Substitutions in an antibody Fv against a Cryobacterium LuxR family regulator

The target was a LuxR family transcriptional regulator from Cryobacterium: MDVLTEREIEVLRSVAHGCSTAEIAAGLFISYAATKTHVRLLLTKLSARDRAQLVVLAFENSNVSPETPDARRHS

The starting Fv, with heavy (HC) and light (LC) chains each numbered sequentially, was: VH: QVKLQQSGAEFVKAGASVKLSCKTSGYSISEQDIHWVKQSPGQGLEWIGEIDNYEDIINYNQKFKGKATLTVDKSSSTAYMHLNSLTSEDSAVYYCTSEVNTGDSWGQGTTVTVSS VL: DIELTQSPLSLPVSLGDQASISCTSSQSLVDRDGNLFLHWYLQKPGQSPKLLIYTASNRESGVPDRFSGSGSGTDFTLKISRVEAADLGIYFCSQDFEDPLTFGGGTKLEIK

Computed backbone of the complex, before any changes:
């Protein structure tokens, strides 16, 4: 039921790479407030307590989804 | 689970300042986004600003710049709002709120009454 | 600033009635992915506001299914299918699409 959208995967990866809210907002071309809402909704969807746990889950999802080939994260 | 305990009512004269406190428990304050909201009698809710304690960023509603100053003491898990140069228009209930993964938590509110 | 206009300001009802509350935004609250940045709160008498509906239509944990939210773009509606005494109070919509965060002026749900 709660498969991540491509935008949600982008947010998750950005958080896992230590991007700030402002960096995520710039990369997604959305406001700071909206970015914080995306992160909060992602925490809820993945049942994560905080951003640290979200990073752990990003690691686990990457290990579970081997067919996701991308390395496009650049700044 | 996140609990927010706000300081007691303030009865102050116009021109004075007050410092309101909001003590959090249940989660590390470094994981919390603390917002402050004003509720005027019959006027509804106004967002004053936030401290994002994870990013260490403070954002203000432009309307409240110069009126409100937000700070945090992470060692005591307490957020503060300082209101200066009080007028009768500042008489309101002030809430702190915390945004964490499990939804919003609101403090009980602090009533500020400003007399001439 | 994004202005939220609620109507009606006061909504007198009898218990068991259906109630409908409107919130209109001065600009769209929908992002590129179709996410809606409009939320509903209930402030019961003597209490702080409590989140009811997030992202226009999702009920917060513990909120009964007689509450439903709908809408998109600039026009949003909260419906209560059968009003109970516990539902009385002031309803606010809010937006977090952009800073400053803003609230609607409130709708007081009260007994006729």
């Amino acid at each position: 039921m709660d498969v991540l959208t491509e935008r949600e995967i982008e947010v998750l990866r950005s958080v896992a790479h230590g991007c700030s809210t402002a960096e995520i907002a710039a990369g997604l071309f959305i406001s700071y407030a909206a970015t914080k809402t995306h992160v909060r909704l992602l925490l809820t969807k993945l049942s994560a307590r905080d951003r640290a746990q979200l990073v752990v889950l990003a690691f686990e999802n990457s290990n579970v989804s081997p067919e996701t080939p991308d390395a496009r994260r650049h700044s | 689970q996140v609990k927010l305990q706000q300081s007691g009512a303030e009865f102050v004269k116009a021109g004075a300042s007050v410092k309101l406190s909001c003590k959090t428990s249940g989660y590390s304050i470094s994981e919390q986004d603390i917002h402050w909201v004003k509720q005027s009698p019959g006027q509804g809710l106004e967002w004053i600003g936030e401290i994002d304690n994870y990013e260490d960023i403070i954002n203000y509603n432009q309307k409240f710049k110069g009126k409100a100053t937000l700070t945090v003491d992470k060692s005591s898990s307490t957020a503060y709002m300082h209101l200066n140069s009080l007028t009768s228009e500042d008489s309101a209930v002030y809430y702190c709120t915390s945004e964490v993964n499990t939804g919003d938590s609101w403090g009980q509110g602090t009533t500020v009454t400003v007399s001439s | 600033d994004i202005e939220l206009t609620q109507s009606p300001l006061s909504l007198p009802v009898s218990l068991g009635d259906q109630a409908s509350i409107s919130c209109t935004s001065s600009q769209s609250l929908v992002d590129r992915d179709g996410n809606l940045f409009l939320h509903w709160y209930l402030q019961k008498p003597g209490q702080s506001p409590k989140l009811l509906i997030y992202t226009a239509s999702n009920r917060e944990s513990g909120v009964p299914d007689r509450f439903s939210g709908s809408g998109s773009g600039t026009d949003f509606t909260l419906k209560i299918s059968r009003v109970e005494a516990a539902d009385l109070g002031i309803y606010f919509c809010s937006q977090d699409f952009e800073d400053p965060l803003t609230f609607g002026g409130g709708t007081k749900l009260e007994i006729k």

All structures and binding effects described here were predicted by computation, not measured.

The first variant, HC D33->Y + HC E50->D, altered two residues that formed salt bridges with target K36. It gave a predicted loss, so the starting Fv remained the template, the best design so far. No reliable binding geometry emerged, but uncompensated disruption of the acidic cluster around K36 was a plausible cause.

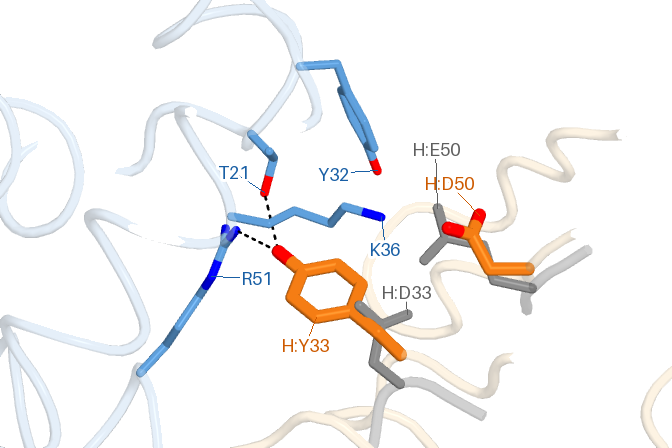
HC D33->Y + HC E50->D, with old side chains in gray, new ones in orange, and target T21, Y32, K36 and R51 in blue. Here and below, any dashes link polar atoms that lie close in one sampled model; some don't hold up in repeat predictions, and the text doesn't count them.

HC E50->N + HC Y54->E + LC D31->F replaced, respectively, a salt bridge partner of target K36, a ring against target R51 and a hydrogen bond partner of target H38. A large predicted loss followed. The complex could not be modelled confidently, and no single substitution could be blamed.

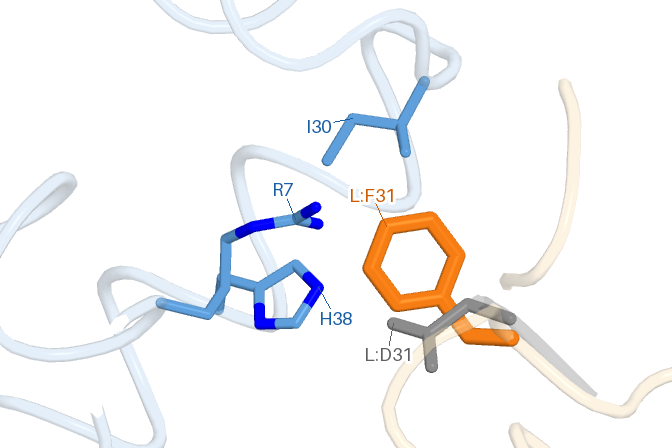
LC D31->F near target R7, I30 and H38, with the variant laid onto the template's pose.

In HC Y54->V + HC I57->V, the tyrosine had rested against target R51 and the isoleucine had grazed target Y32. Predicted binding was essentially unchanged, and the template stayed. HC V54 lost the R51 contact, suggesting that it contributed little, while HC V57 still grazed Y32.

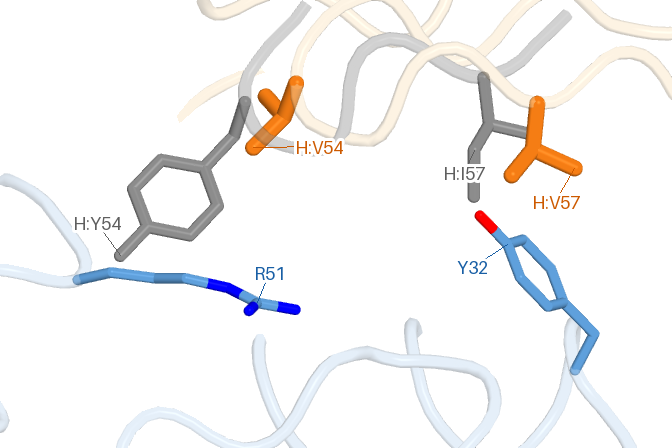
HC Y54->V + HC I57->V beside target Y32 and R51.

HC D33->Y + LC F37->L + LC D96->Y changed a partner of target K36, a ring lying across target A34, T37 and H38, and an aspartate bonded to target T37 and R40. The result was a predicted loss. The Fv's placement became uncertain, perhaps because two salt bridges and a broad aromatic contact were disturbed together.

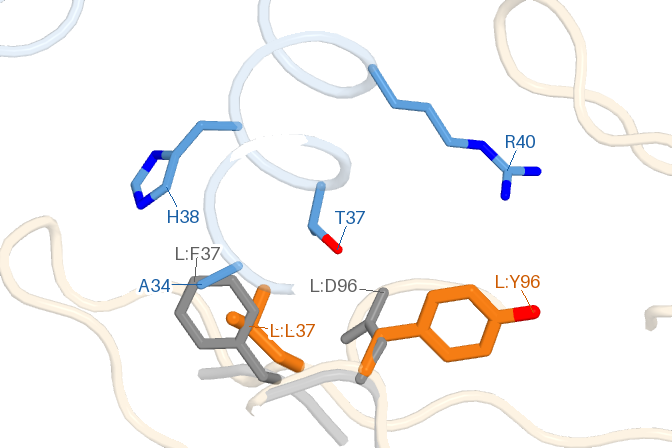
LC D96->Y + LC F37->L with target A34, T37, H38 and R40.

HC Y54->H + LC Y54->H exchanged tyrosines that contacted target R51 and L41, respectively. The pair was neutral in prediction and was not kept. HC H54 stayed against R51, but LC H54 scarcely reached L41. Elsewhere, a new salt bridge from LC D31 to target R7 may have offset lost packing between HC N101 and target R49.

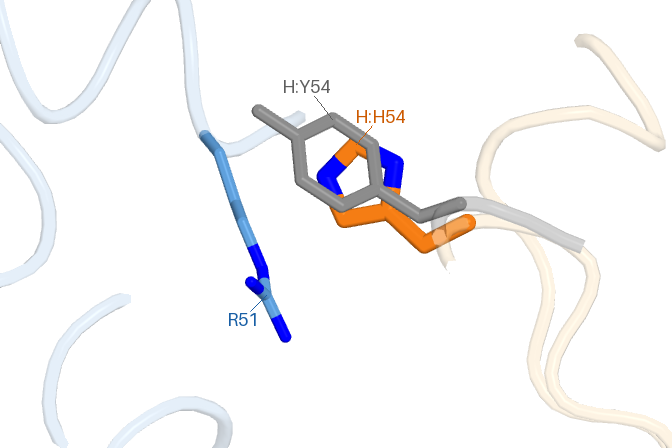
HC Y54->H next to target R51.

HC D33->L + LC R32->H removed an acid paired with target K36 and a positive charge close to target R7. This produced a large predicted loss. With no dependable model of the complex, the missing salt bridge was only a tentative explanation.

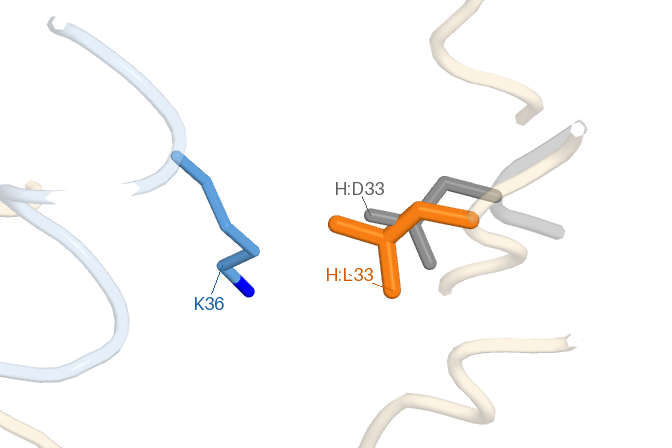
HC D33->L next to target K36.

HC D33->F + LC N35->L replaced the same partner of target K36 and an asparagine lying against target H38. Predicted binding held level, leaving the template in place. HC F33 packed against K36, and LC L35 against target H38 and L41. HC D52 lost its salt bridge to K36, but HC E99 formed one, and the HC G103 backbone bonded to target R40. HC D33 thus appeared replaceable when other contacts compensated.

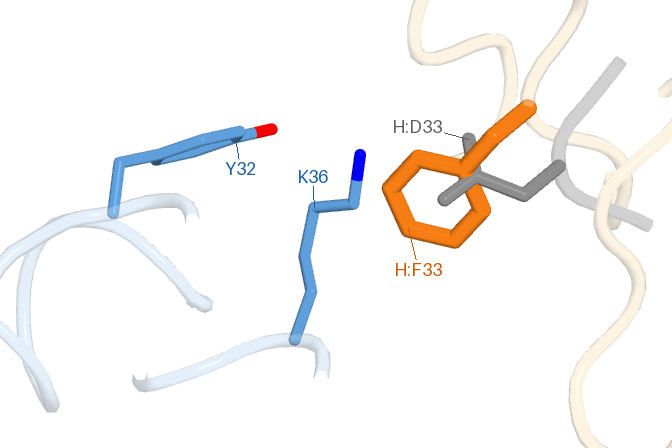
HC D33->F with target Y32 and K36.

In HC N101->F + LC R32->L, the asparagine had bonded to the backbone of target A48 and touched target R49, while the arginine had sat near target R7. No predicted change resulted, and neither substitution was retained. HC F101 contacted target L43 and R49, and LC L32 made no lasting contact. Added packing and reduced repulsion may have merely balanced the lost hydrogen bond.

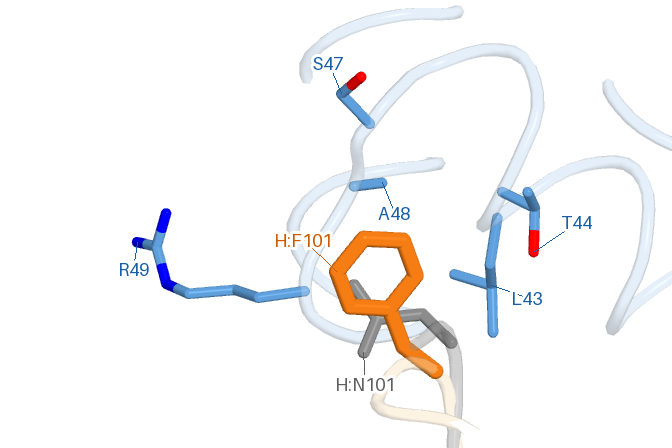
HC N101->F among target L43, T44, S47, A48 and R49.

HC I57->V + LC D99->F changed residues that only brushed target Y32 and A33, respectively. The variant brought a predicted gain and became the template. LC F99 packed against both residues, and HC Y27 gained a hydrogen bond to the backbone of target D50. HC V57 remained peripheral, as in the earlier neutral variant, so aromatic coverage of this nonpolar patch was the likelier cause, although it was not tested alone.

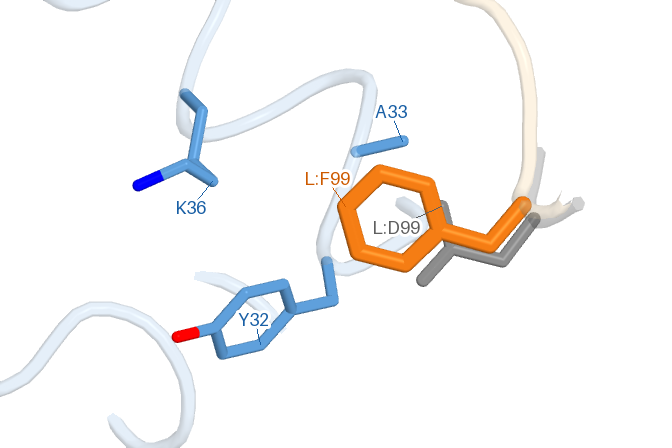
LC D99->F with target Y32, A33 and K36.

Next came HC Y27->E + LC D31->N + LC F37->I + LC F99->Y. The original residues had, in order, bonded to the target backbone at R49 and D50, brushed target H38, covered target A34, T37 and H38, and covered target Y32 and A33. The predicted loss was large. No trustworthy pose was obtained, and altering three aromatic contacts at once may have cost too much fit.

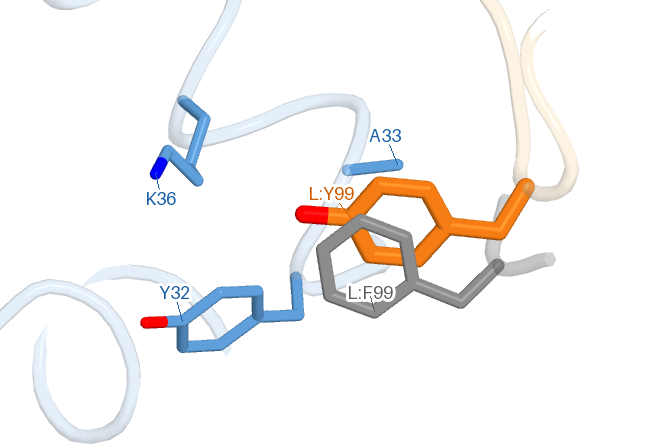
LC F99->Y with target Y32, A33 and K36.

In HC N101->G + LC D31->E + LC N35->T, the HC asparagine had by then settled against target L43 and T44, while both LC residues touched target H38, the aspartate only lightly. A predicted gain made this the new template. LC E31 formed a salt bridge with target R7, in place of one from LC D33, contacted target I30 and hydrogen bonded to H38. LC T35 stayed against H38, HC G101 made only glancing contacts, and HC Y27 lost its bond to target D50. Glutamate's longer reach may have helped, but its effect was not isolated.

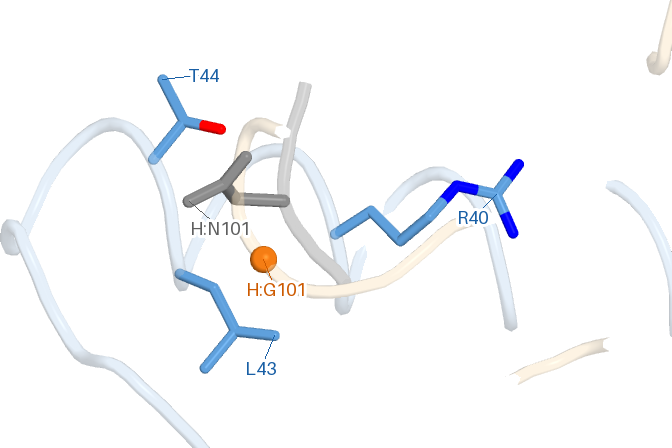
HC N101->G near target R40, L43 and T44.

HC Y27->V + HC Y54->N + HC G101->L + HC T102->D altered, respectively, light contact with target R49, packing against target R51, glancing contacts around target L43, and packing against target T44. The combination showed a predicted loss. HC L101 engaged target L43, T44, A48 and R49, but the other three new residues made no stable contact, which probably outweighed that addition.

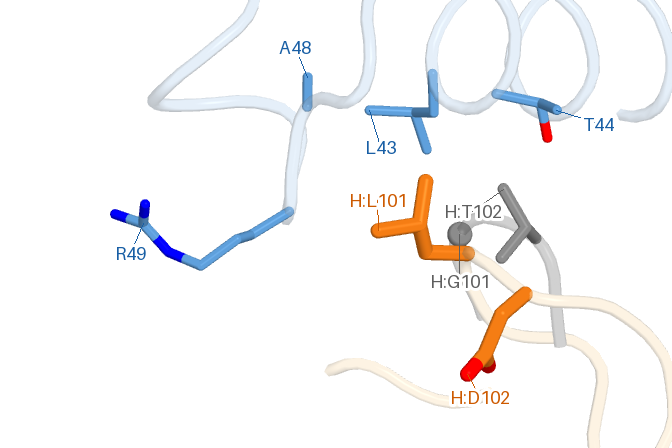
HC G101->L + HC T102->D with target L43, T44, A48 and R49.

HC E31->N + LC F97->L replaced an acid lying against target D50 and a residue whose backbone bonded to target S31. It yielded a predicted gain and was adopted as the template. Both contacts persisted, and packing was added between HC E50 and target K36 and between LC E31 and target H38, although HC D52 lost its hydrogen bond to target Y32. Relief of charge repulsion was one plausible reason, and a better fit of the smaller leucine another.

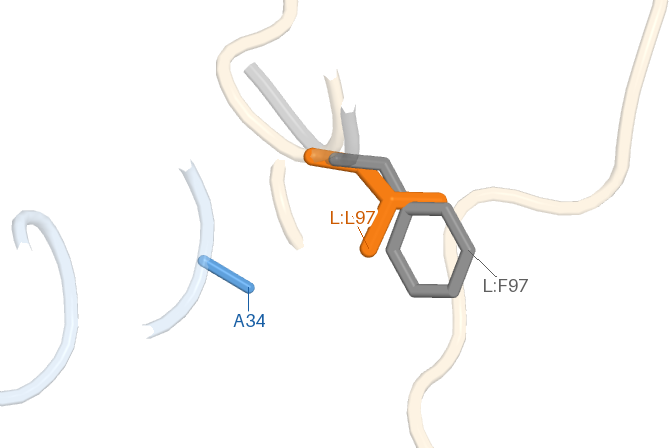
LC F97->L near target A34.

HC Y27->F + HC E50->D + HC N59->E + LC L97->Y changed residues that, in order, packed against target R49, paired with target K36, skimmed target Y32 and bonded to target S31. A predicted loss ensued. The backbone bond to S31 survived, but HC F27 left R49, HC D50 hardly reached K36, and LC E31 no longer packed against target H38. Aspartate seemed too short to sustain the salt bridge.

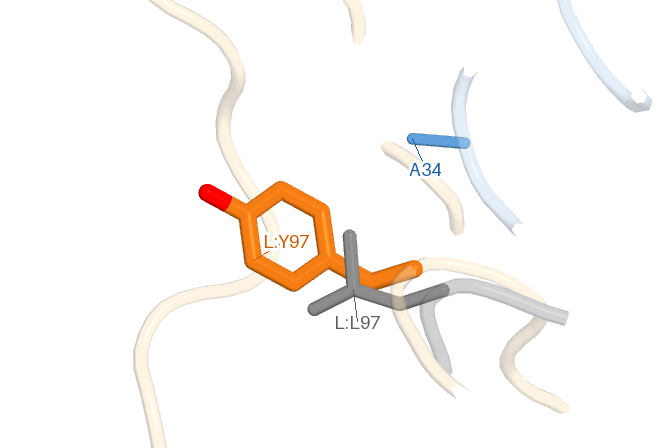
LC L97->Y near target A34.

In HC Y27->F + HC T102->Q + LC F37->Y, the HC residues had contacted target R49 and T44, and the LC ring target A34, T37 and H38. The outcome was a predicted loss. HC Q102 kept the T44 contact, whereas HC F27 only grazed R49. LC Y37 hydrogen bonded to H38 while LC E31 lost its hold there, suggesting that the added hydroxyl competed for the histidine.

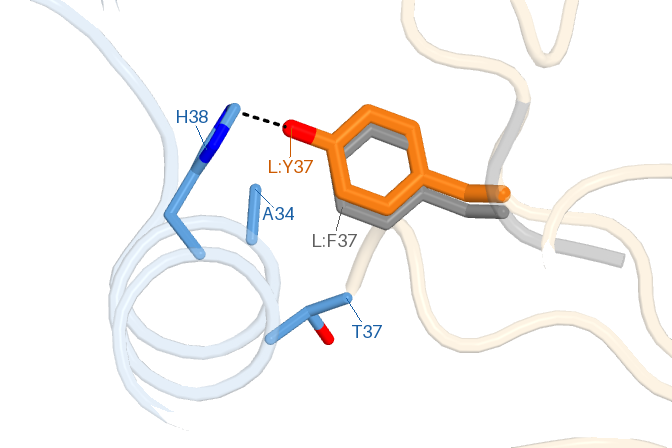
LC F37->Y with target A34, T37 and H38.

HC Q32->L + HC T102->V + HC G103->R + LC R32->S changed four residues, of which only the threonine had a stable contact, with target T44. The variant registered a predicted gain and became the template. HC V102 packed against target L41 and T44 and bonded to T44 through its backbone. HC L32 and HC R103 made no persistent contact, LC S32 brushed target R7, and HC N31 lost its packing against target D50. Nonpolar valine plausibly suited L41, though the contributions could not be separated.

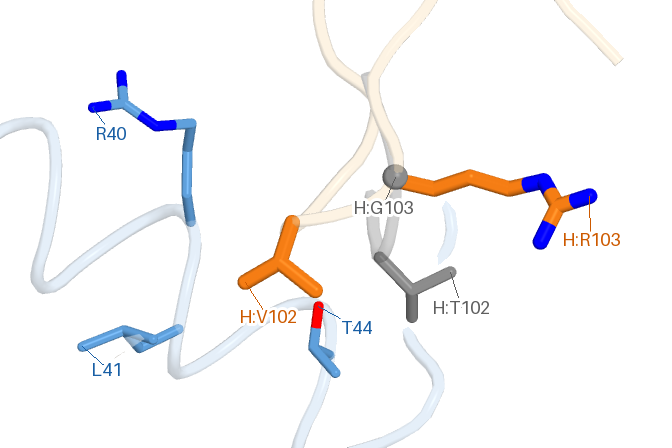
HC T102->V + HC G103->R near target R40, L41 and T44, with the previous template laid onto the new pose.

This last variant was the best overall, with a confidently modelled interface and a large predicted gain over the starting Fv: VH: QVKLQQSGAEFVKAGASVKLSCKTSGYSISNLDIHWVKQSPGQGLEWIGEIDNYEDVINYNQKFKGKATLTVDKSSSTAYMHLNSLTSEDSAVYYCTSEVGVRDSWGQGTTVTVSS VL: DIELTQSPLSLPVSLGDQASISCTSSQSLVESDGTLFLHWYLQKPGQSPKLLIYTASNRESGVPDRFSGSGSGTDFTLKISRVEAADLGIYFCSQDLEFPLTFGGGTKLEIK

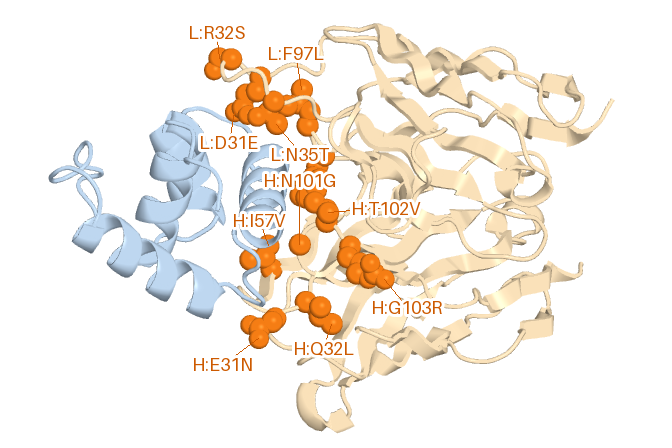
The final complex, with the target in pale blue, the Fv in pale orange and side chains that differ from the start as orange spheres.

Overall, the predictions favored acids able to reach the target's basic residues: HC D33, HC E50 and HC D52 around K36, HC D33 and LC D96 at R40, LC E31 at R7, and the never-varied HC E55 at R51. They also favored nonpolar packing on the target's helices, with LC F37 over A34, T37 and H38, LC F99 over Y32 and A33, and HC V102 against L41 and T44. HC Y27 held target R49, while HC position 54 tolerated valine or histidine.

Because substitutions were always combined, the features to avoid remained inferences. The predictions disfavored shortening or neutralizing HC E50, removing HC D33 without compensating contacts, replacing HC Y27 or LC F37 even with a similar ring, and placing an acid beside target D50.